Fitting a nanobody to a helical face of a MalT-like TPR domain

A surface that mixes greasy and charged side chains asks two things of a binder: cover the nonpolar parts closely, and leave the polar groups with a partner or with access to water. That is the problem posed by this largely helical site on a MalT-like TPR region domain-containing protein from an unclassified Mesorhizobium. All structures and binding changes here are computed predictions, not laboratory measurements.

The target sequence: MQRFSVLHGLCASSYFAGKMEDAFALARQIVEFADRQVDPTFKLVAYRLLGTTQVLTGRSREALESLQSAERYRDPDR

The starting nanobody, numbered sequentially along the chain rather than by an antibody scheme: QVQLVESGGGSVQAGGSLRLSCAASGNTLGVPNMGWFRQAPGKEREGVAALILLFLVTYYADSVKGRFTVSLDNAKNTVYLQMNSLKPEDTALYYCAATNKPAGRNFLGPRNYDYWGQGTQVTVSA

Predicted structure:
């Protein structure tokens, strides 16, 4: 719980500072954490961060996969 | 190709409320930044509100703070602009805009946005 919030905040700080490779590296750590959680909301947030930072760092093929993964978690109650 | 379609415009008396919608369709690789802009006759297009969707950070022009609210319906890929306490000076053609690039420091600057809707008219009578 606390680790997710810290990593998320660092990712945001890197993004707003224009340090997109740092934001990408943090997004990977966030995905690793989120994949261990039962709450799919963590996965939705994590894969969106990963996919978007992959776009911003020129990793378009990987970004498509990450964003498609995020869509699987958009509505977990169904 | 990204398409943005605004809706929800109309005529209302001063003090009234309207909710604008911006539906996005097409290939939007990444989570974009979204903005609401307006242009009154004879005036320059100005930023009203912005939403940095990846982190849910919002910005508002001073003239609308406390009266307008941006929100997201993630399931419908739709961004809303709730406009309360409307004034005649809010009369304008309202546009939504989007960009996949990290915006500059001016998230209310129209030149930072790549995709634009056709606009929806809001008219506020005294």
């Amino acid at each position: 719980m606390q680790r997710f919030s810290v990593l998320h905040g660092l990712c945001a700080s890197s993004y707003f500072a224009g340090k997109m490779e740092d934001a990408f590296a943090l997004a990977r750590q966030i995905v690793e954490f989120a994949d261990r959680q039962v709450d799919p909301t963590f996965k939705l947030v994590a894969y969106r961060l990963l996919g978007t930072t992959q776009v911003l760092t020129g990793r378009s093929r990987e970004a498509l996969e990450s964003l498609q993964s995020a869509e699987r978690y958009r509505d977990p109650d169904r | 190709q990204v398409q943005l379609v605004e809706s929800g415009g109309g005529s209302v008396q001063a003090g009234g409320s309207l909710r604008l919608s911006c539906a996005a369709s097409g290939n939007t690789l990444g989570v974009p930044n979204m903005g609401w802009f307006r242009q009154a006759p004879g005036k320059e297009r100005e930023g009203v509100a912005a939403l940095i969707l990846l982190f849910l950070v919002t910005y508002y022009a001073d003239s609308v703070k406390g009266r307008f609210t941006v929100s997201l319906d993630n399931a419908k890929n739709t961004v809303y602009l709730q406009m309360n306490s409307l004034k005649p000076e809010d009369t304008a053609l309202y546009y939504c805009a989007a960009t996949n690039k990290p915006a500059g420091r001016n998230f209310l600057g129209p030149r930072n946005y790549d995709y634009w809707g056709q606009g929806t008219q809001v008219t506020v009578s005294a």

At the start, the binder's CDR2 residues I52, L54, F55 and V57 gather around the target's Y15 and F16. CDR1 lays L29 against target V55 and L67, while CDR3 contributes P102 and F107. The framework's N74 and N77 hydrogen-bond to target R74. Mutations always refer to the binder, and each round is built on, and compared with, the best design so far.

Round 1 is G30->D + F55->G + R105->K. F55 packs against target H8, C11, A12, Y15, F16 and L49, while G30 only grazes target T52, V55 and L67, and R105 brushes target F16 and A17. The change seems to hurt predicted binding. No reliable complex emerges, and losing the whole phenyl ring is the likeliest cause.

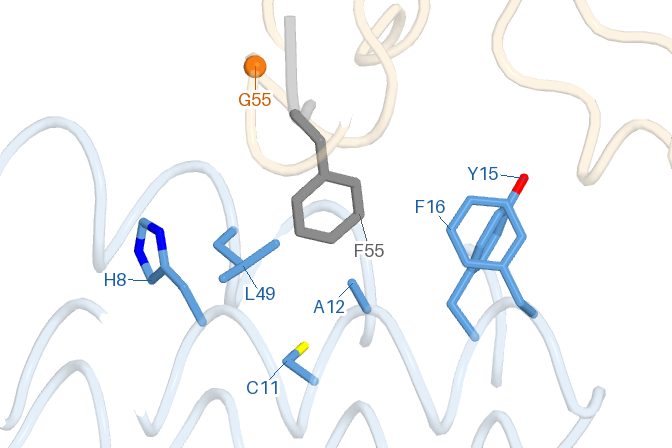
F55->G near target H8, Y15, F16 and L49, with the old side chain gray, the new residue orange and the target blue. These views use one predicted model apiece and draw its polar contacts as dashes; the text goes by what most predictions agree on, which may be fewer bonds.

Round 2 tries V31->Q + F55->I + R105->L. Besides the two positions just described, this alters V31, which rests on target R48 and hydrogen-bonds through its backbone to target T52. With these introduced, predicted affinity falls sharply, and the binder finds no convincing position. Isoleucine is greasy but branched, and may not replace a flat ring, though the other mutations could share the blame.

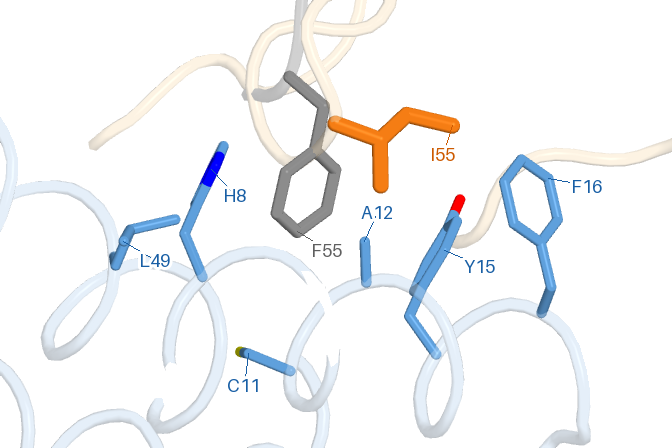
F55->I beside target C11, A12, Y15 and L49.

Round 3, I52->K + F55->Q, changes two residues that both lie against target Y15 and F16. The modelled complex seems much more loosely bound. Its arrangement is uncertain, but burying a charge and an amide against aromatic rings would probably be costly.

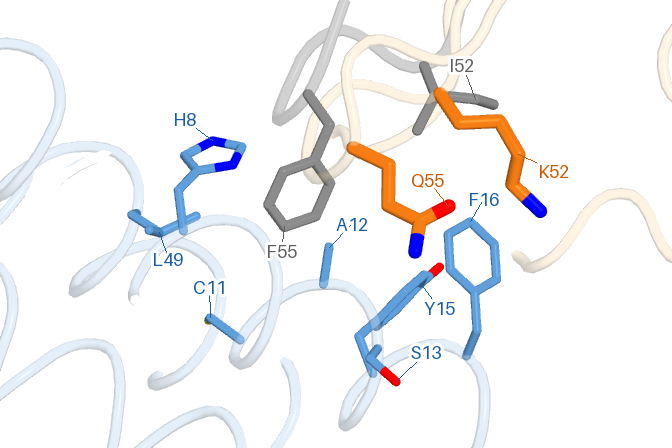
I52->K + F55->Q with target H8, Y15 and F16.

Round 4 brings L53->I + L54->P + P102->L. L53 has no consistent contact, L54 sits on target Y15, L49 and T52, and P102 touches target L56. Under these mutations, predicted affinity goes up, and all three are kept. The binder shifts, so that I53 packs on target R48, and P54 meets target R48 and T52 while its backbone hydrogen-bonds to target H8. L102 covers target T52, V55 and L56, with a backbone bond to target Y15. Binder F55 gains target T52 and L56, and binder L56 reaches target H8, while V31 lets go and L29 leaves target V55. Proline may brace CDR2 as leucine extends the hydrophobic cover, but their effects cannot be separated.

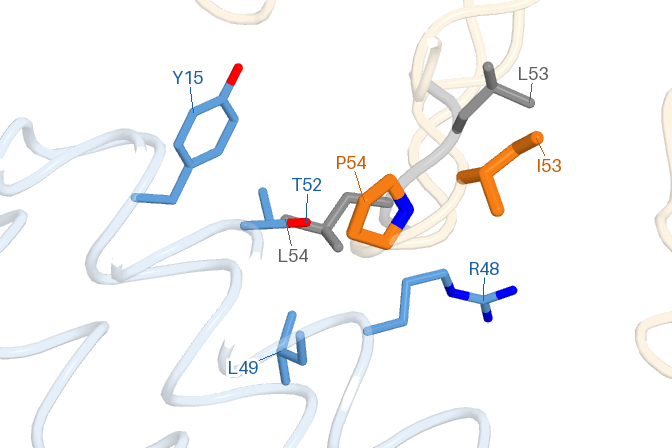
L53->I + L54->P among target Y15, R48, L49 and T52.

Round 5 is L56->N + V57->L + L102->R. Binder L56 leans on target H8, V57 on target F16, and L102 on the patch just described. Within the binder, these changes greatly decrease its predicted affinity. No dependable pose remains, perhaps because arginine brings a charge to the nonpolar target V55 and L56.

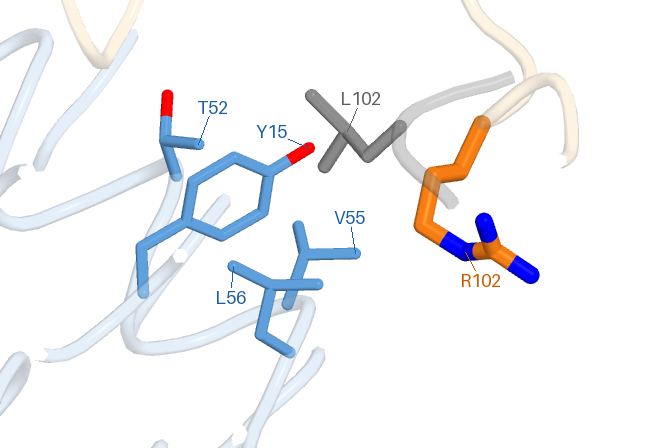
L102->R overlaid on the earlier pose, with target Y15, T52, V55 and L56.

Round 6 pairs L29->D + I52->V. L29 now packs on target R48, L67 and E71, and I52 only skims target Y15. The pair seems to hurt predicted binding badly. The placement is unresolved, but aspartate would give up hydrophobic packing and put a negative charge near target E71.

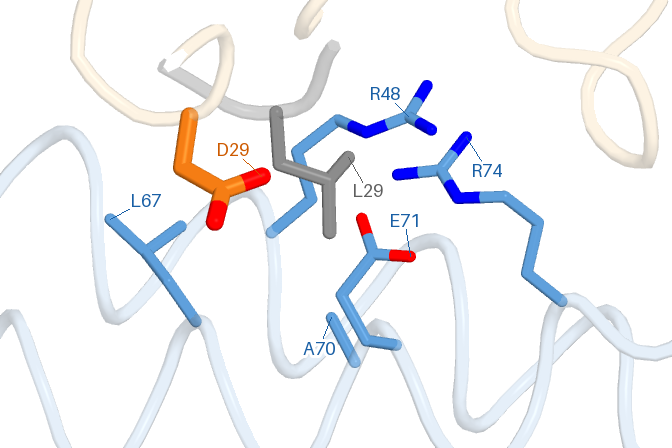
L29->D near target R48, L67 and E71.

Round 7, V57->I + L102->F, enlarges the residue on target F16 and the one on target T52, V55 and L56. With these introduced, computed affinity falls steeply, and no trustworthy complex forms. Both replacements are hydrophobic, so I suspect the extra bulk fits poorly at one or both positions.

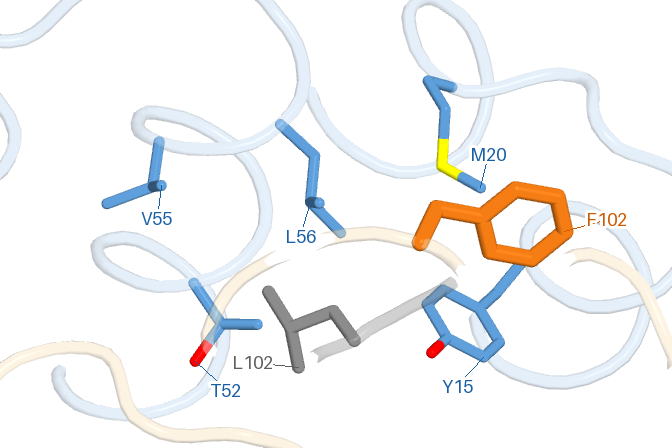
L102->F beside target Y15, M20, V55 and L56.

Round 8 tests T28->K + A103->S + G104->R. T28 grazes target E71 and R74, and the other two have no regular contact. The modelled complex seems more tightly bound, and this becomes the best design so far. R104 lies against target Y15 and F16 and hydrogen-bonds to the F16 backbone. The backbone of S103 now bonds to target Y15 in place of L102's, and F107 returns to target F16, although F55 loses target L56. K28 still hardly reaches target E71, so the gain probably comes from CDR3, where arginine can both cover aromatic rings and donate to a carbonyl at the helix end.

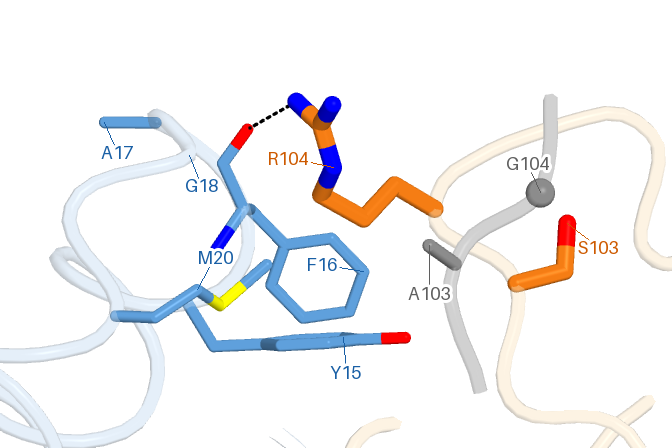
A103->S + G104->R with the old binder overlaid on the new pose, near target Y15, F16 and A17.

Round 9 is P54->E + F55->Y + R104->K. P54 holds target H8 and T52, F55 sits among target C11, A12, Y15, L49 and T52, and R104 covers target Y15 and F16. Predicted affinity goes down a long way, leaving no credible pose. A buried carboxylate, an added hydroxyl or the lost guanidinium could each be responsible.

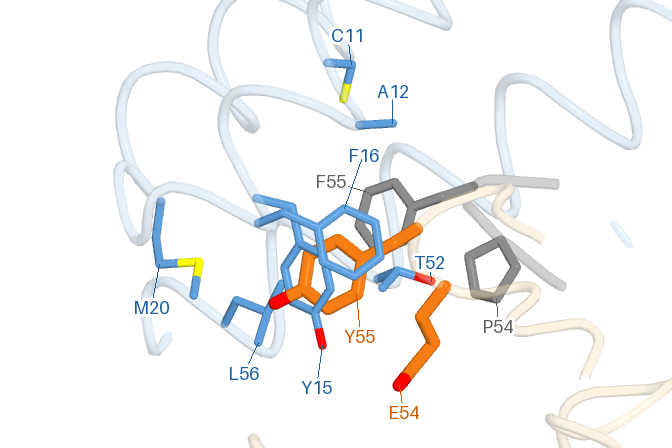
P54->E + F55->Y overlaid on the earlier pose, with target A12, Y15 and T52.

Round 10 tries P54->G + L102->H + S103->R. P54 bonds to target H8, L102 packs on target T52 and L56, and S103 bonds to target Y15. These changes markedly decrease the binder's predicted affinity. G54 loses the H8 bond and only brushes target R48, L49 and T52, while H102 keeps just target L56. R103 retains the backbone bond. Binder F55 picks up target L56, but binder L56 leaves target H8. Thinner packing around target T52 and a floppier CDR2 are plausible causes.

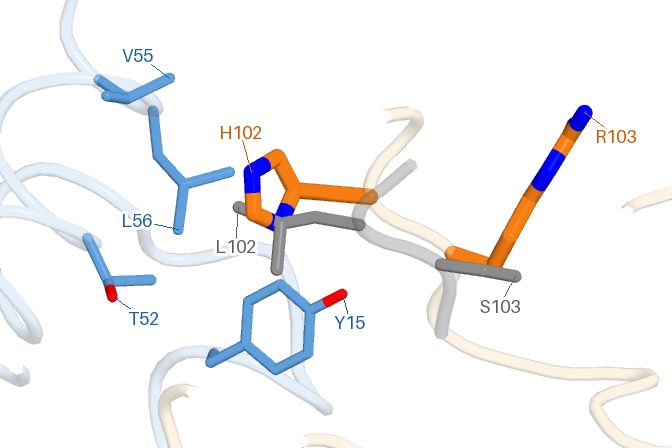
L102->H + S103->R near target Y15, T52, V55 and L56.

Round 11, I52->V + I53->V, trims one carbon from each residue. I52 by now has no stable contact, and I53 rests on target R48. The change seems to hurt predicted binding. V52 finds target F16, but V53 loses target R48. P54 gains target L49, and binder N74 trades its bond with target R74 for contacts with target V45 and R48. The longer side chain at 53 may be needed to reach the arginine.

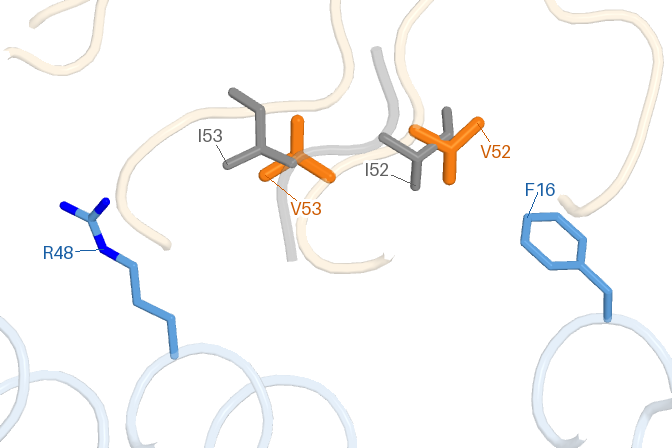
I52->V + I53->V with target F16 and R48.

Round 12 is K28->G + L56->K. K28 just reaches target E71, and binder L56 packs on target H8. With these introduced, predicted affinity falls. Both contacts persist, so they do not explain the result, though a lysine near target H8 and R48 may be electrostatically unwelcome.

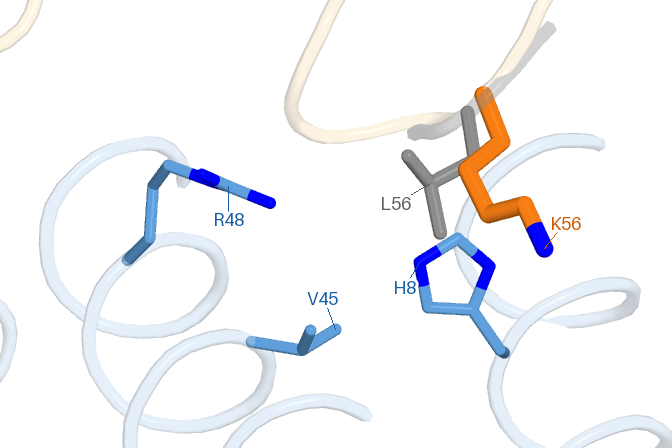
L56->K beside target H8, V45 and R48.

Round 13 combines L29->D + I53->V + R104->K, whose original residues touch target L67, R48 and the Y15/F16 pair, respectively. The modelled complex seems far more loosely bound, with no settled geometry. Each mutation has appeared in an earlier losing combination, and together they probably weaken all three loops.

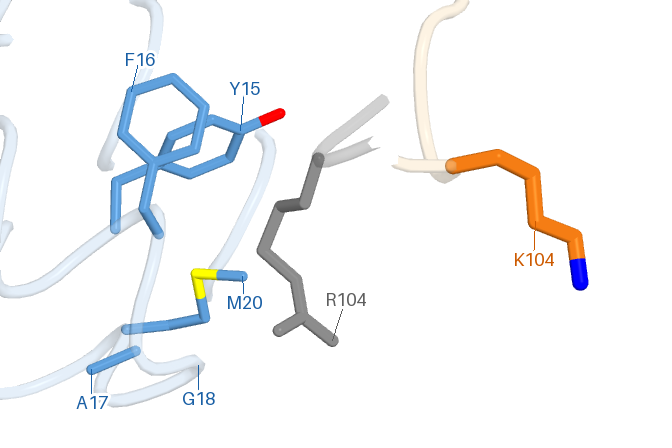
R104->K overlaid on the earlier pose, with target Y15, F16 and A17.

Round 14, P54->T + F55->R + L102->R, replaces three residues that converge on target T52. Predicted affinity goes down heavily, and the binder cannot be placed reliably. Two new charges in a mostly nonpolar core would probably be hard to strip of water.

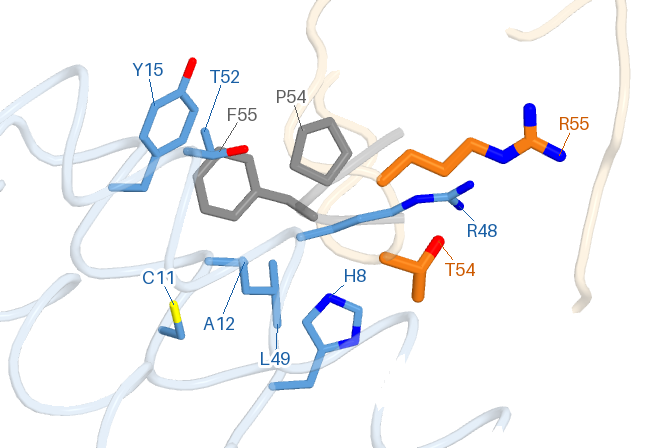
P54->T + F55->R among target H8, Y15, L49 and T52.

Round 15 is P54->L + S103->F, at residues whose backbones bond to target H8 and Y15, respectively. The pair strongly decreases the binder's predicted affinity, and no clear pose survives. Leucine was accommodated at 54 in the starting design, so either the shifted interface no longer suits it or the new phenylalanine disrupts CDR3.

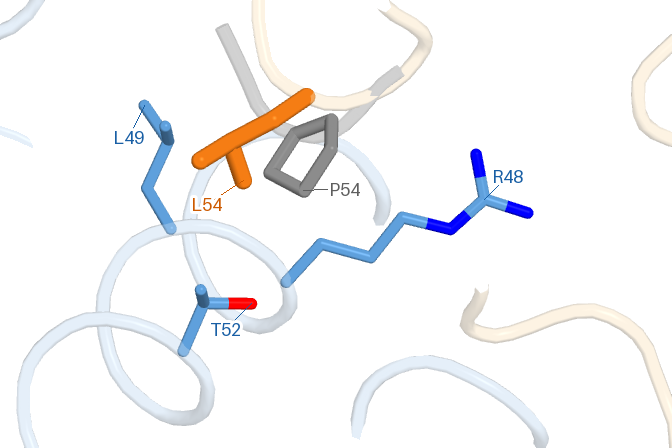
P54->L near target R48, L49 and T52.

Round 16 tests P32->N + L56->D. P32 makes no lasting contact, and binder L56 packs on target H8. The change seems to help predicted binding, and both mutations are carried forward. N32 only grazes target T52 and D56 only grazes target H8, so the contacts offer little explanation. A negative charge near target H8 and R48 would fit with the loss seen for lysine in round 12, but neither was tested alone.

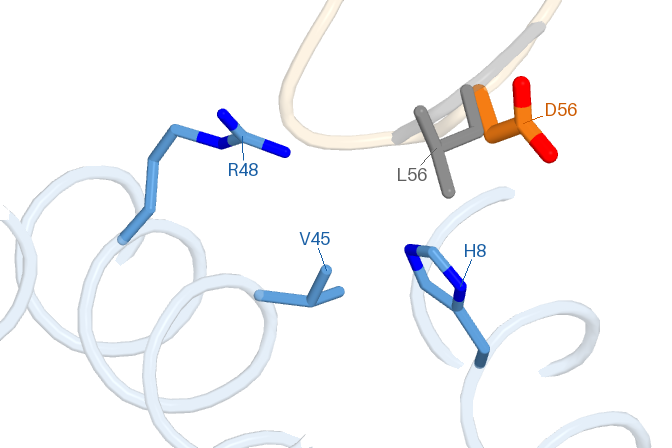
L56->D beside target H8, V45 and R48.

Round 17 is L29->F + R111->G. L29 packs on target L67 and Q68, while R111 has no steady partner. With these introduced, predicted affinity holds about steady, and the pair is not adopted. F29 merely brushes target E71 and G111 makes no regular contact, which suggests some tolerance at this edge.

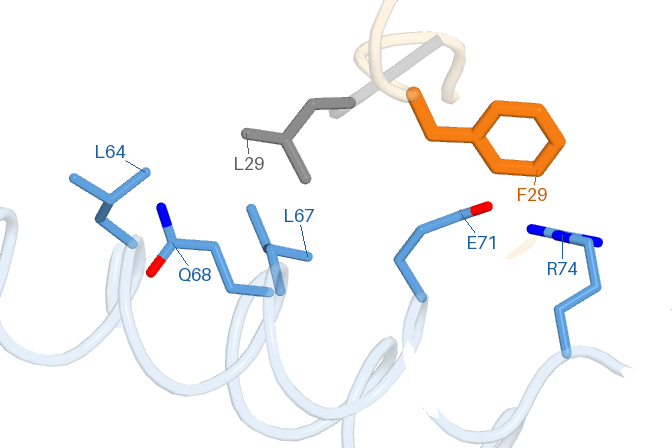
L29->F near target L67, Q68 and E71.

The best design overall is that of round 16, carrying T28->K + P32->N + L53->I + L54->P + L56->D + P102->L + A103->S + G104->R. It is predicted to bind far better than the start, with a confidently modelled interface.

The final sequence: QVQLVESGGGSVQAGGSLRLSCAASGNKLGVNNMGWFRQAPGKEREGVAALIIPFDVTYYADSVKGRFTVSLDNAKNTVYLQMNSLKPEDTALYYCAATNKLSRRNFLGPRNYDYWGQGTQVTVSA

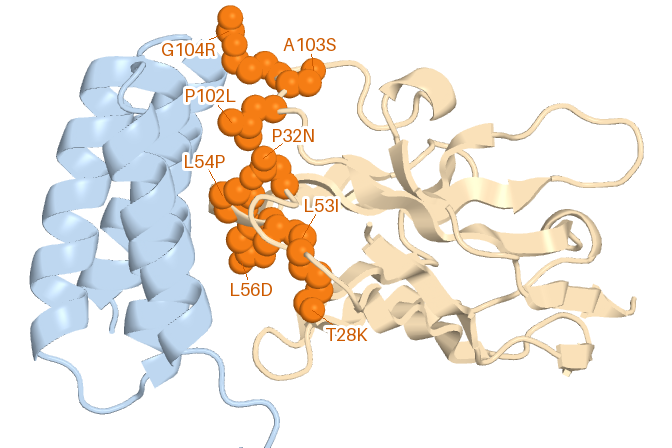
The final complex, with the target pale blue, the binder pale orange and side chains that differ from the start as orange spheres.

For this target, the predictions favor a snug hydrophobic core with polar contacts around it. Binder position 55 wants phenylalanine against target C11, A12, Y15, L49 and T52, since every variant replacing it fares worse. Around it, they favor isoleucine at 53 on target R48, proline at 54 by target H8 and T52, and leucine at 102 on target T52 and L56. The target's Y15 and F16 are best served by the binder's V57, F107, R104 and a small residue at 103 offering a backbone hydrogen bond. At the edge, the predictions favor a hydrophobic residue at 29, tentatively aspartate at 56, and the framework's N74 and N77 left on target R74. They argue against charge at 54, 55 or 102, extra bulk at 57 or 102, aspartate at 29 and lysine at 104. Because mutations always come in groups, each single preference remains an inference.